A nanobody against Wag31, swap by swap

The target is the cell wall synthesis protein Wag31 from Micrococcales.

Target sequence: MLARDVTEKRFTPTRFREGYAMDDVDAFLERIHATLTAYEQGTAVDVLADVDVVNARFQPTKFREGYSQDEVDDFLDEVVAELRRRESAGGR

Starting nanobody, numbered sequentially along the chain: QVQLQESGGGLVQPGGSLRLSCAASGDTFSIYSVGWYRQSPGKQRELVATIFDGGETAHVYSVKGRFTISRENAKNAWYLQMNSLKPEDTGVYYCHASIYRLKESWGQGTQVTVSS

This is the structural model for those sequences.
């Protein structure tokens, strides 16, 4: 997984069930993007570890469009796996 | 669309300081984060620092403690304060804005040269 994959990721909007607030998810994607960008250039920033992604919470949507919760959760599982790989590779 | 204009580059001696500025115009309410990148000759462009919506900052390890990213919301402006400059900090510095859904805009760059 690369920072570009975060940039290109699209989530299905919800219409008939609870979703995640788009602003909350989009703000978190910025942090994922910065974290992966640093790893790709052979360094790091103090933004996100894998546990921060596991513990991420987003406001639910009730009466407005949000992102599909399943799609966001599945994508974040991929991010967790990638961060664990990067963290293990840099571990000493 | 968002347009970015950098300024503040120049020639400075090792140990010196510079302050880079990035002014944004256009649809600036869509900006989610601003970062500074640099490109040294013969190398790829690299992230230096970023500031997120809400004011949280991050700096790569090579500049942490020497560089500080900041913003001035009233002016739609962002800054990179660069202290204790080293020859390896030489390069073209670009302002980068991340916009809704991770679209981006880049400035044209400003040259920073650290040399005796």
């Amino acid at each position: 997984m690369l920072a570009r994959d975060v940039t290109e990721k699209r989530f299905t909007p919800t219409r008939f069930r609870e979703g995640y607030a788009m602003d909350d998810v989009d703000a978190f994607l910025e942090r994922i993007h910065a974290t992966l960008t640093a790893y790709e250039q052979g360094t790091a920033v103090d933004v996100l570890a894998d546990v921060d992604v596991v513990n991420a919470r987003f406001q639910p949507t009730k009466f407005r469009e949000g992102y599909s919760q399943d799609e966001v959760d599945d994508f974040l599982d991929e991010v967790v796996a990638e961060l664990r790989r990067r963290e293990s590779a840099g571990g000493r | 669309q968002v347009q970015l204009q950098e300024s503040g580059g120049g020639l400075v001696q090792p140990g010196g300081s510079l302050r880079l500025s990035c002014a944004a115009s256009g649809d600036t309410f869509s900006i989610y984060s601003v970062g500074w990148y640099r490109q040294s000759p013969g190398k790829q462009r690299e992230l230096v620092a970023t500031i997120f919506d809400g004011g949280e900052t991050a700096h790569v390890y090579s500049v942490k403690g020497r560089f500080t990213i900041s913003r001035e919301n009233a002016k739609n402006a962002w800054y990179l304060q660069m202290n204790s400059l080293k020859p390896e900090d030489t390069g073209v510095y670009y302002c980068h804005a991340s916009i809704y859904r991770l679209k981006e805009s880049w400035g044209q760059g400003t040259q920073v040269t650290v040399s005796s």

Nothing here is measured in a laboratory: the structures and the effect of every swap are computed predictions.

1. The binder takes Phe52→Tyr in CDR2 with Arg101→Glu and Leu102→Ile in CDR3. Phe52 rests on target Glu30, Arg31, Ala34 and Val47, Arg101 lies near target Arg10, and Leu102 meets target Val6, Thr7 and Glu30. This variant is predicted to bind much more weakly than the baseline, the starting design. No reliable pose emerges to show which swap is responsible.

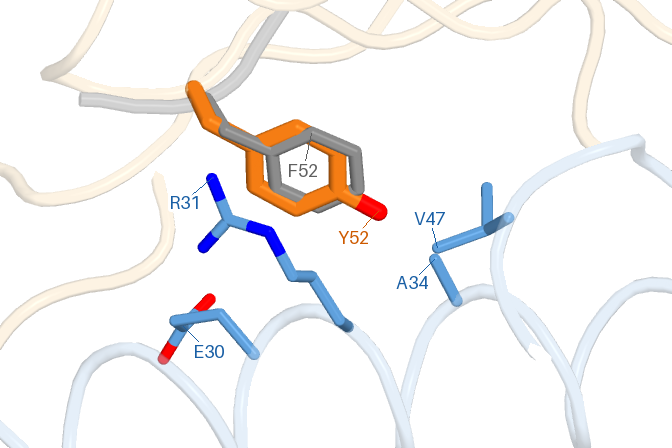
Phe52→Tyr is overlaid on the baseline pose, with the old side chain gray, the new one orange, and target Glu30, Arg31, Ala34 and Val47 blue. The close-ups each come from a single predicted structure, whose polar contacts are dashed; the text counts only contacts that most of the models share.

2. Leu102→Gly removes the side chain touching target Val6, Thr7 and Glu30, while Lys103→Arg alters a CDR3 neighbor with no lasting contact. Predicted binding is about the same. Neither new residue engages the target, although binder Glu46 now meets target Gln41. The leucine's contacts appear dispensable.

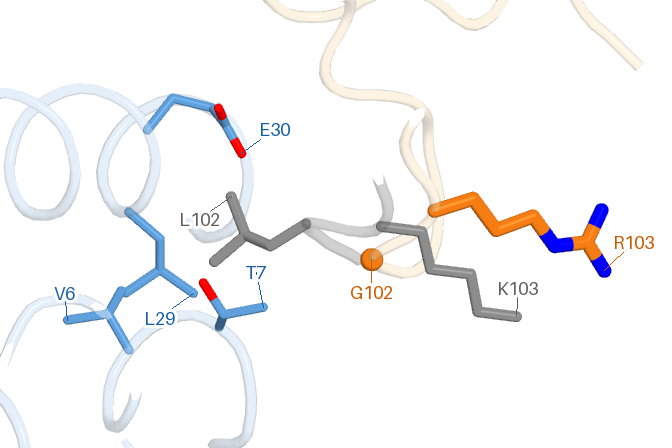
Leu102→Gly and Lys103→Arg appear with target Val6, Thr7, Leu29 and Glu30.

3. Tyr32→Val and Ser33→Asn in CDR1 accompany Leu102→Ile. Tyr32 hydrogen-bonds to target Asp23 and lies against Asp26 and Glu30; that glutamate also bonds to binder Ser33 and touches Leu102. The combination is computed to be neutral. Val32 and Asn33 contact target Glu30, Ile102 meets target Arg10, and binder Arg101 gains a salt bridge to target Asp26, perhaps offsetting the lost hydrogen bonds.

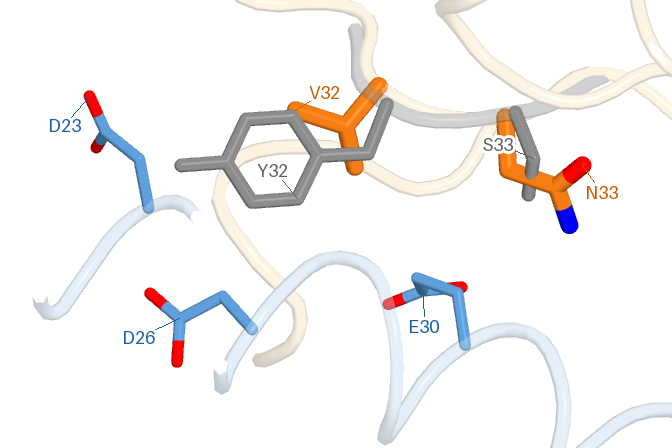
Tyr32→Val and Ser33→Asn appear with target Asp23, Asp26 and Glu30.

4. Tyr32→Phe, Phe52→Leu and Glu56→Gln remove, respectively, the hydroxyl near target Asp23, the ring over target Ala34 and the CDR2 charge paired with target Arg31. The computed effect is strongly unfavorable. No dependable pose results, and poorer packing or the missing salt bridge could each contribute.

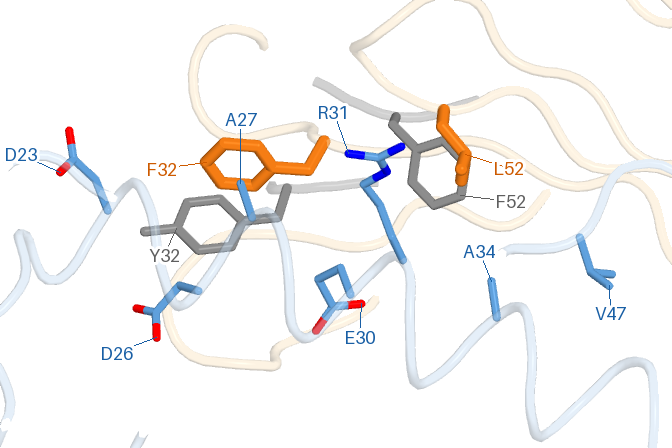
Tyr32→Phe and Phe52→Leu are shown with target residues including Asp23, Glu30, Arg31 and Ala34.

5. Tyr100→Gly strips a CDR3 ring that only grazes target Asp26. Predicted binding hardly changes. Gly100 has no stable contact, binder Arg101 settles against target Asp26, and binder Tyr61 loses its hydrogen bond to target Asp46. The ring seems to contribute little here.

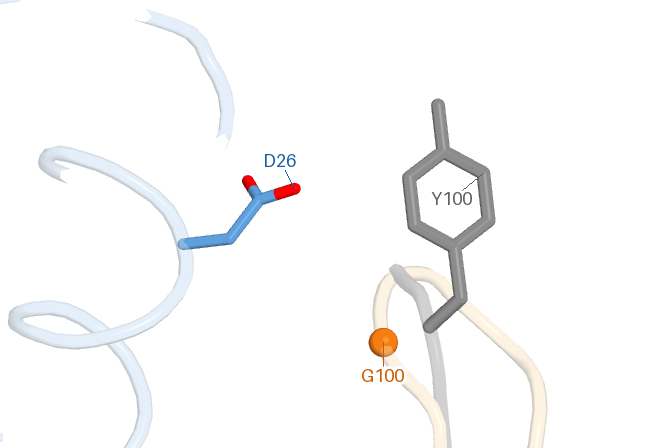
Tyr100→Gly is shown beside target Asp26.

6. Ser33→Phe, Tyr100→Glu and Arg101→Tyr replace residues that respectively bond to target Glu30, brush Asp26 and approach Arg10. The variant is predicted to bind far more weakly. It cannot be placed with confidence, but crowding at binder position 33 and added negative charge near an acidic helix are plausible causes.

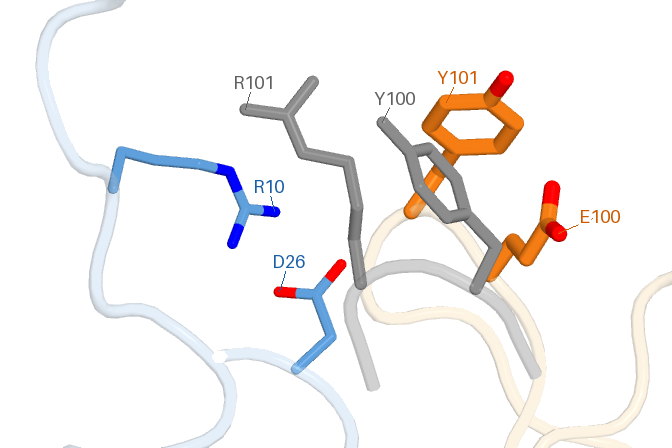
Arg101→Tyr and Tyr100→Glu are overlaid on the baseline pose near target Arg10 and Asp26.

7. Phe52→Gln and Leu102→Asn put amides in place of the hydrophobic groups on target Ala34 and Val6, respectively. The pair is computed to be highly unfavorable, and its pose is uncertain. Since variant 2 tolerates losing the leucine, suspicion falls on losing the ring, though that swap is not isolated.

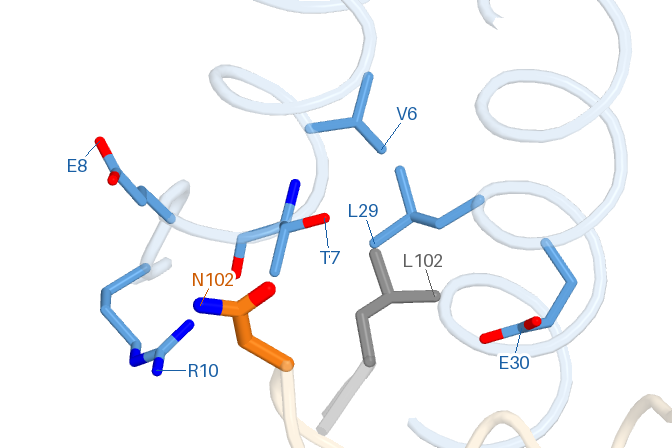
Leu102→Asn is overlaid on the baseline pose among target residues including Val6, Thr7, Arg10 and Glu30.

8. Ser33→His alone replaces the small hydroxyl donor to target Glu30. Much weaker binding is predicted, with no trustworthy pose. Asparagine is tolerated here in variant 3, so the likely problem is fitting a rigid ring against the helix.

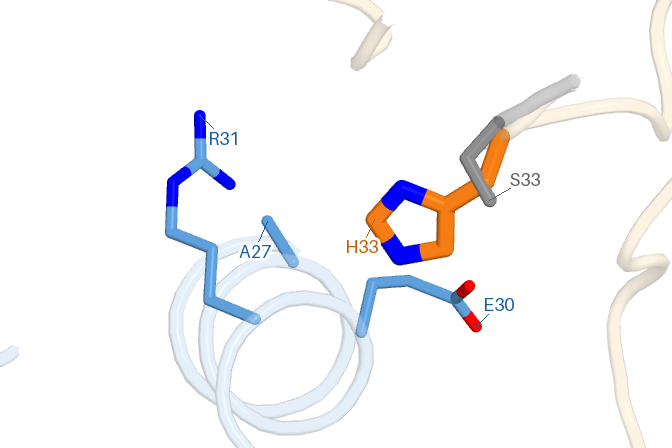
Ser33→His is overlaid on the baseline pose beside target Ala27, Glu30 and Arg31.

9. Lys103→Arg by itself changes a residue with no persistent target contact. The swap is computed to be neutral. Arginine finds no partner either, and keeping the same charge off the interface probably matters little.

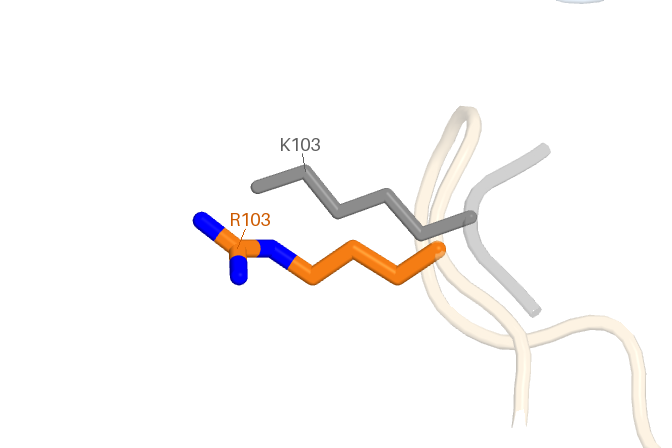
Lys103→Arg is shown with no target residue close enough to draw.

10. Tyr32→Asn and the CDR3 swap Ser98→Ala remove hydrogen-bond partners of target Asp23 and Glu30, respectively. Modelled binding stays level with the baseline. Asn32 bonds to the backbone of target Asp26, and Ala98 rests against target Glu30, which also loses its bond to binder Ser33. Neither serine bond seems indispensable in this setting.

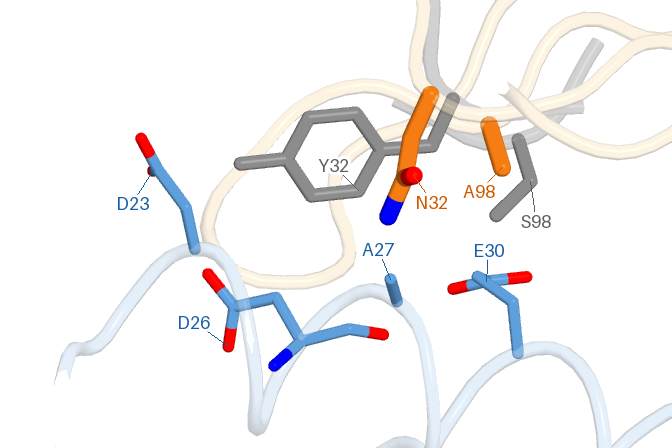
Tyr32→Asn and Ser98→Ala appear with target Asp23, Asp26, Ala27 and Glu30.

11. His59→Tyr alters a CDR2 residue skimming target Ala44 and Val45, and Leu102→Gln replaces the contact with target Val6, Thr7 and Glu30. Predicted affinity is essentially unchanged. Tyr59 remains marginal and Gln102 leans on target Arg10, suggesting that both positions are permissive.

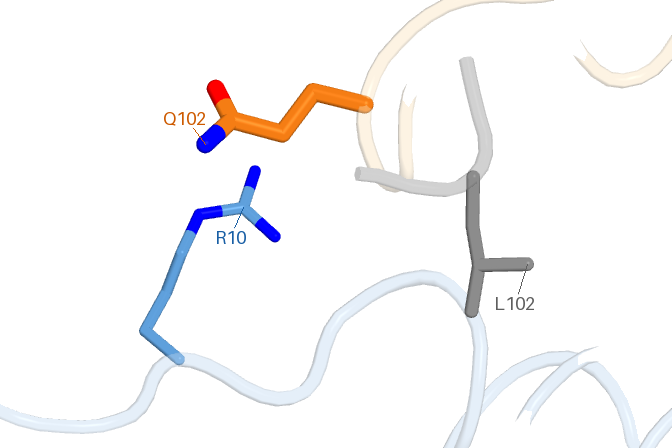
Leu102→Gln is shown near target Arg10, with the baseline overlaid on the new pose.

12. Arg101→Asp reverses a positive charge lying near target Arg10. The variant is predicted to bind more weakly. Asp101 finds no partner, and binder Ser33 loses its bond to target Glu30, although binder Leu47 reaches target Ala34. Repulsion from target Asp26 and Glu30 may outweigh any attraction to the arginine.

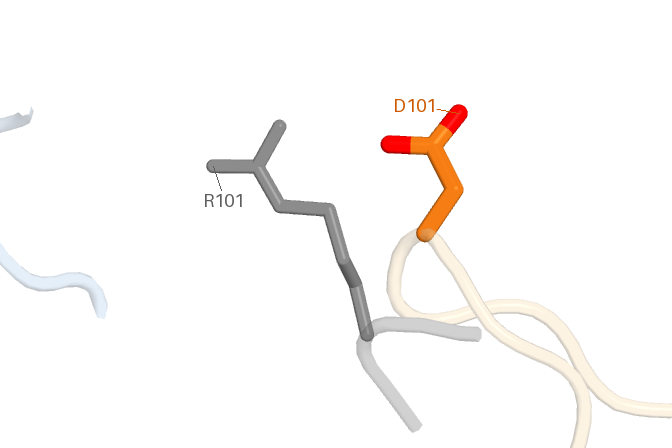
Arg101→Asp is shown with the baseline overlaid on the new pose and no target residue in range.

13. Ile99→Met changes a CDR3 residue in glancing contact with target Glu30. The computed effect is unfavorable. Met99 holds no contact, binder Tyr32 leaves target Glu30, and binder Glu46 meets target Gln41. These shifts do not clearly explain the result; the branched isoleucine may help shape the loop.

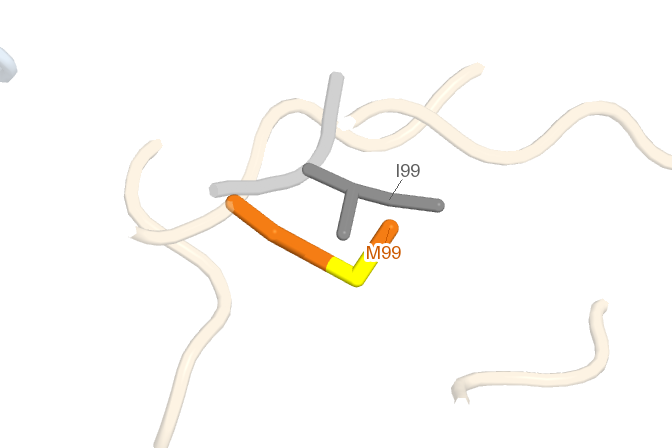
Ile99→Met is shown without any nearby target residue.

14. Asp53→Ser and Ala58→Leu in CDR2 join Leu102→Gly. Asp53 has no regular partner, Ala58 touches target Val45, and Leu102 meets target Val6, Thr7 and Glu30. The variant is predicted to bind more tightly and becomes the baseline. Leu58 spans target Ala34 and Val47, the latter no longer touching binder Phe52. Ser53 grazes target Ala27, Gly102 holds no firm contact, and binder Tyr61 trades its bond to target Asp46 for a backbone bond with Thr43. Fuller hydrophobic packing and one less negative charge may both help, but their shares cannot be separated.

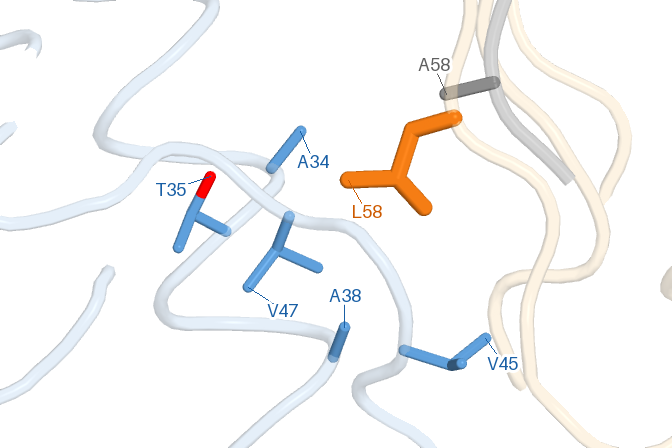
Ala58→Leu appears with target Ala34, Thr35, Ala38, Val45 and Val47.

15. Phe29→Ser changes a CDR1 residue without stable target contacts, and Tyr32→Leu replaces the ring that bonds to target Asp23 and covers Asp26, Ala27 and Glu30. The pair is computed to be favorable, and both swaps enter the baseline. Leu32 keeps contact with target Asp26 and Glu30, Ser29 stays unengaged, and binder Arg101 gains hydrogen bonds to the backbone of target Val6 and Lys9. Either swap might let the loops settle better.

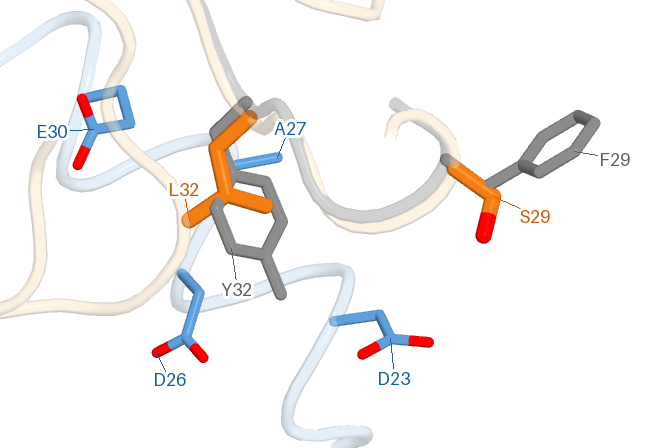
Tyr32→Leu and Phe29→Ser appear with target Asp23, Asp26, Ala27 and Glu30.

16. Leu32→Arg, Ser98→Val and Gly102→Arg replace residues that respectively lie on target Asp26 and Glu30, bond to Glu30 and brush Thr7. Far weaker binding is predicted. Arg32 and Arg102 form salt bridges with target Asp23 and Asp26, but Arg102 also approaches target Arg10, Val98 meets target Glu30 without a hydroxyl, and binder Arg101 loses its bonds to the target backbone. The new ion pairs apparently cannot repay these costs.

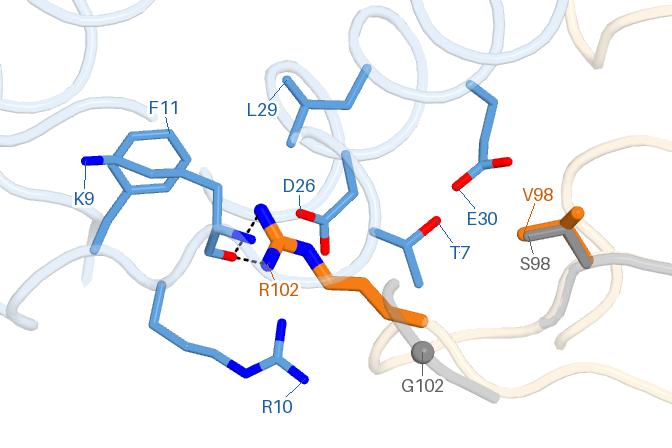
Gly102→Arg and Ser98→Val appear near target Lys9, Arg10, Asp26 and Glu30, with the baseline overlaid on the new pose.

17. Glu56→Ser shortens the side chain that lies along target Arg31 and pairs with its charge. The swap is computed to be unfavorable. Serine scarcely reaches that arginine, and binder Arg101 loses its hold on target Val6 and Lys9. The missing salt bridge is the simplest explanation.

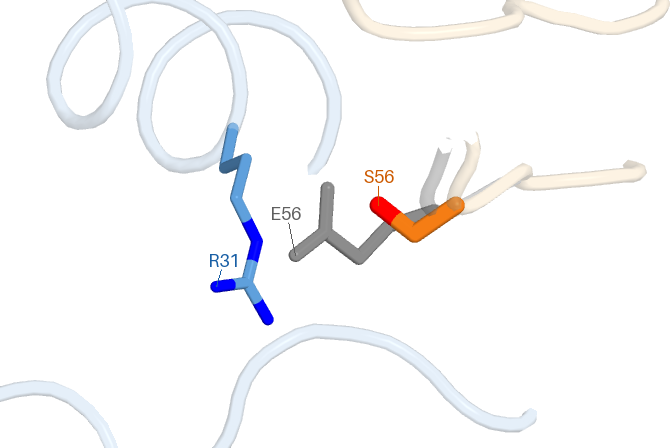
Glu56→Ser is shown beside target Arg31.

18. Leu32→Pro and Ser98→Thr change the residue resting on target Asp26 and Glu30 and a hydrogen-bond donor to that glutamate. This variant is predicted to bind more weakly. Pro32 only skims target Ala27 and Glu30, while Thr98 touches the glutamate without bonding. Proline's constrained backbone or threonine's extra methyl could spoil the fit.

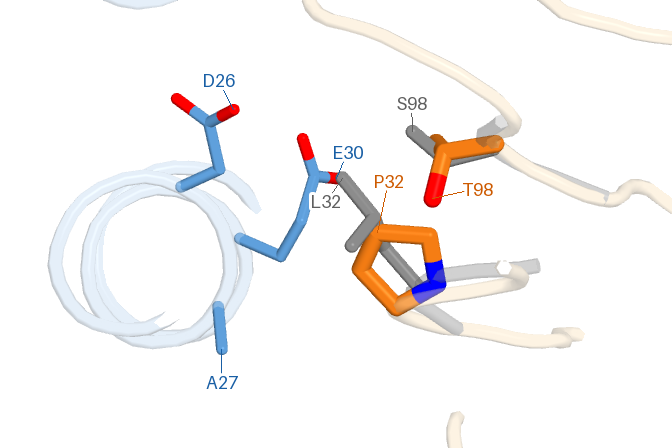
Leu32→Pro and Ser98→Thr appear with target Asp26, Ala27 and Glu30.

19. Tyr100→Gly removes a ring with no sustained target contact in the present baseline. The variant is predicted to bind more tightly, and the swap is kept. Gly100 grazes target Glu30, and binder Arg101 exchanges its contacts with target Val6 and Lys9 for a backbone hydrogen bond with Arg10. Because the same swap is neutral in variant 5, glycine's flexibility probably helps only alongside the intervening changes.

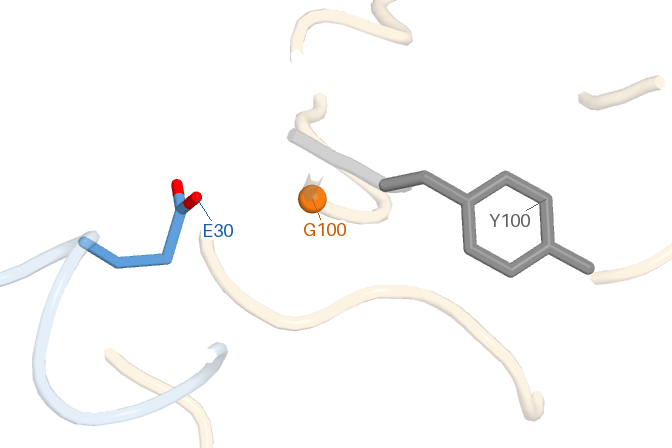
Tyr100→Gly is shown beside target Glu30.

The best design is variant 19, which carries Phe29→Ser, Tyr32→Leu, Asp53→Ser, Ala58→Leu, Tyr100→Gly and Leu102→Gly and is predicted to bind much more tightly than the start, with a confidently modelled interface.

Final sequence: QVQLQESGGGLVQPGGSLRLSCAASGDTSSILSVGWYRQSPGKQRELVATIFSGGETLHVYSVKGRFTISRENAKNAWYLQMNSLKPEDTGVYYCHASIGRGKESWGQGTQVTVSS

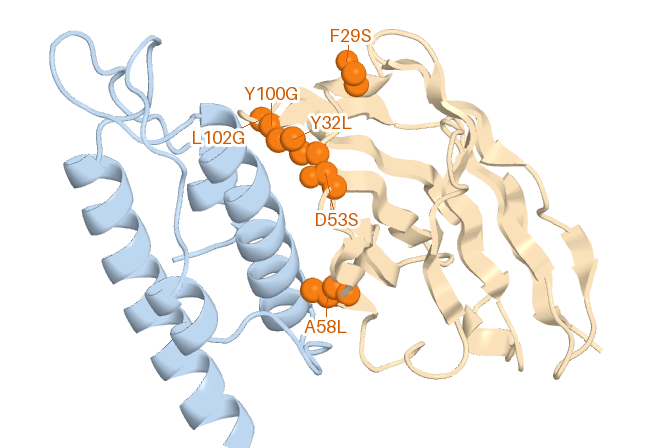
The final complex shows the target in pale blue, the binder in pale orange and the changed side chains as orange spheres.

The predictions favor a binder with a hydrophobic center over target Ala34: Phe52 extends to target Glu30 and Arg31, and Leu58 to target Val47. Complementary charges surround it, pairing binder Glu56 with target Arg31, binder Lys64 with target Asp46, and binder Arg101 with target Asp26. The framework's Leu47, Val60 and Tyr61 cover the target from Thr37 to Val45, although they, like Lys64, are never varied.

Near target Glu30, the predictions favor small side chains at binder positions 33 and 98, where serines donate hydrogen bonds. Binder position 32 accepts several residues, including leucine, and CDR3 fares best with Ile99 retained and glycines flanking Arg101. The binder changes to avoid are a ring at 33, an acid at 101, methionine at 99 and loss of the acid at 56. Replacing Phe52, branching at 98, and arginine or proline at 32 also look risky, though that evidence comes only from combined swaps.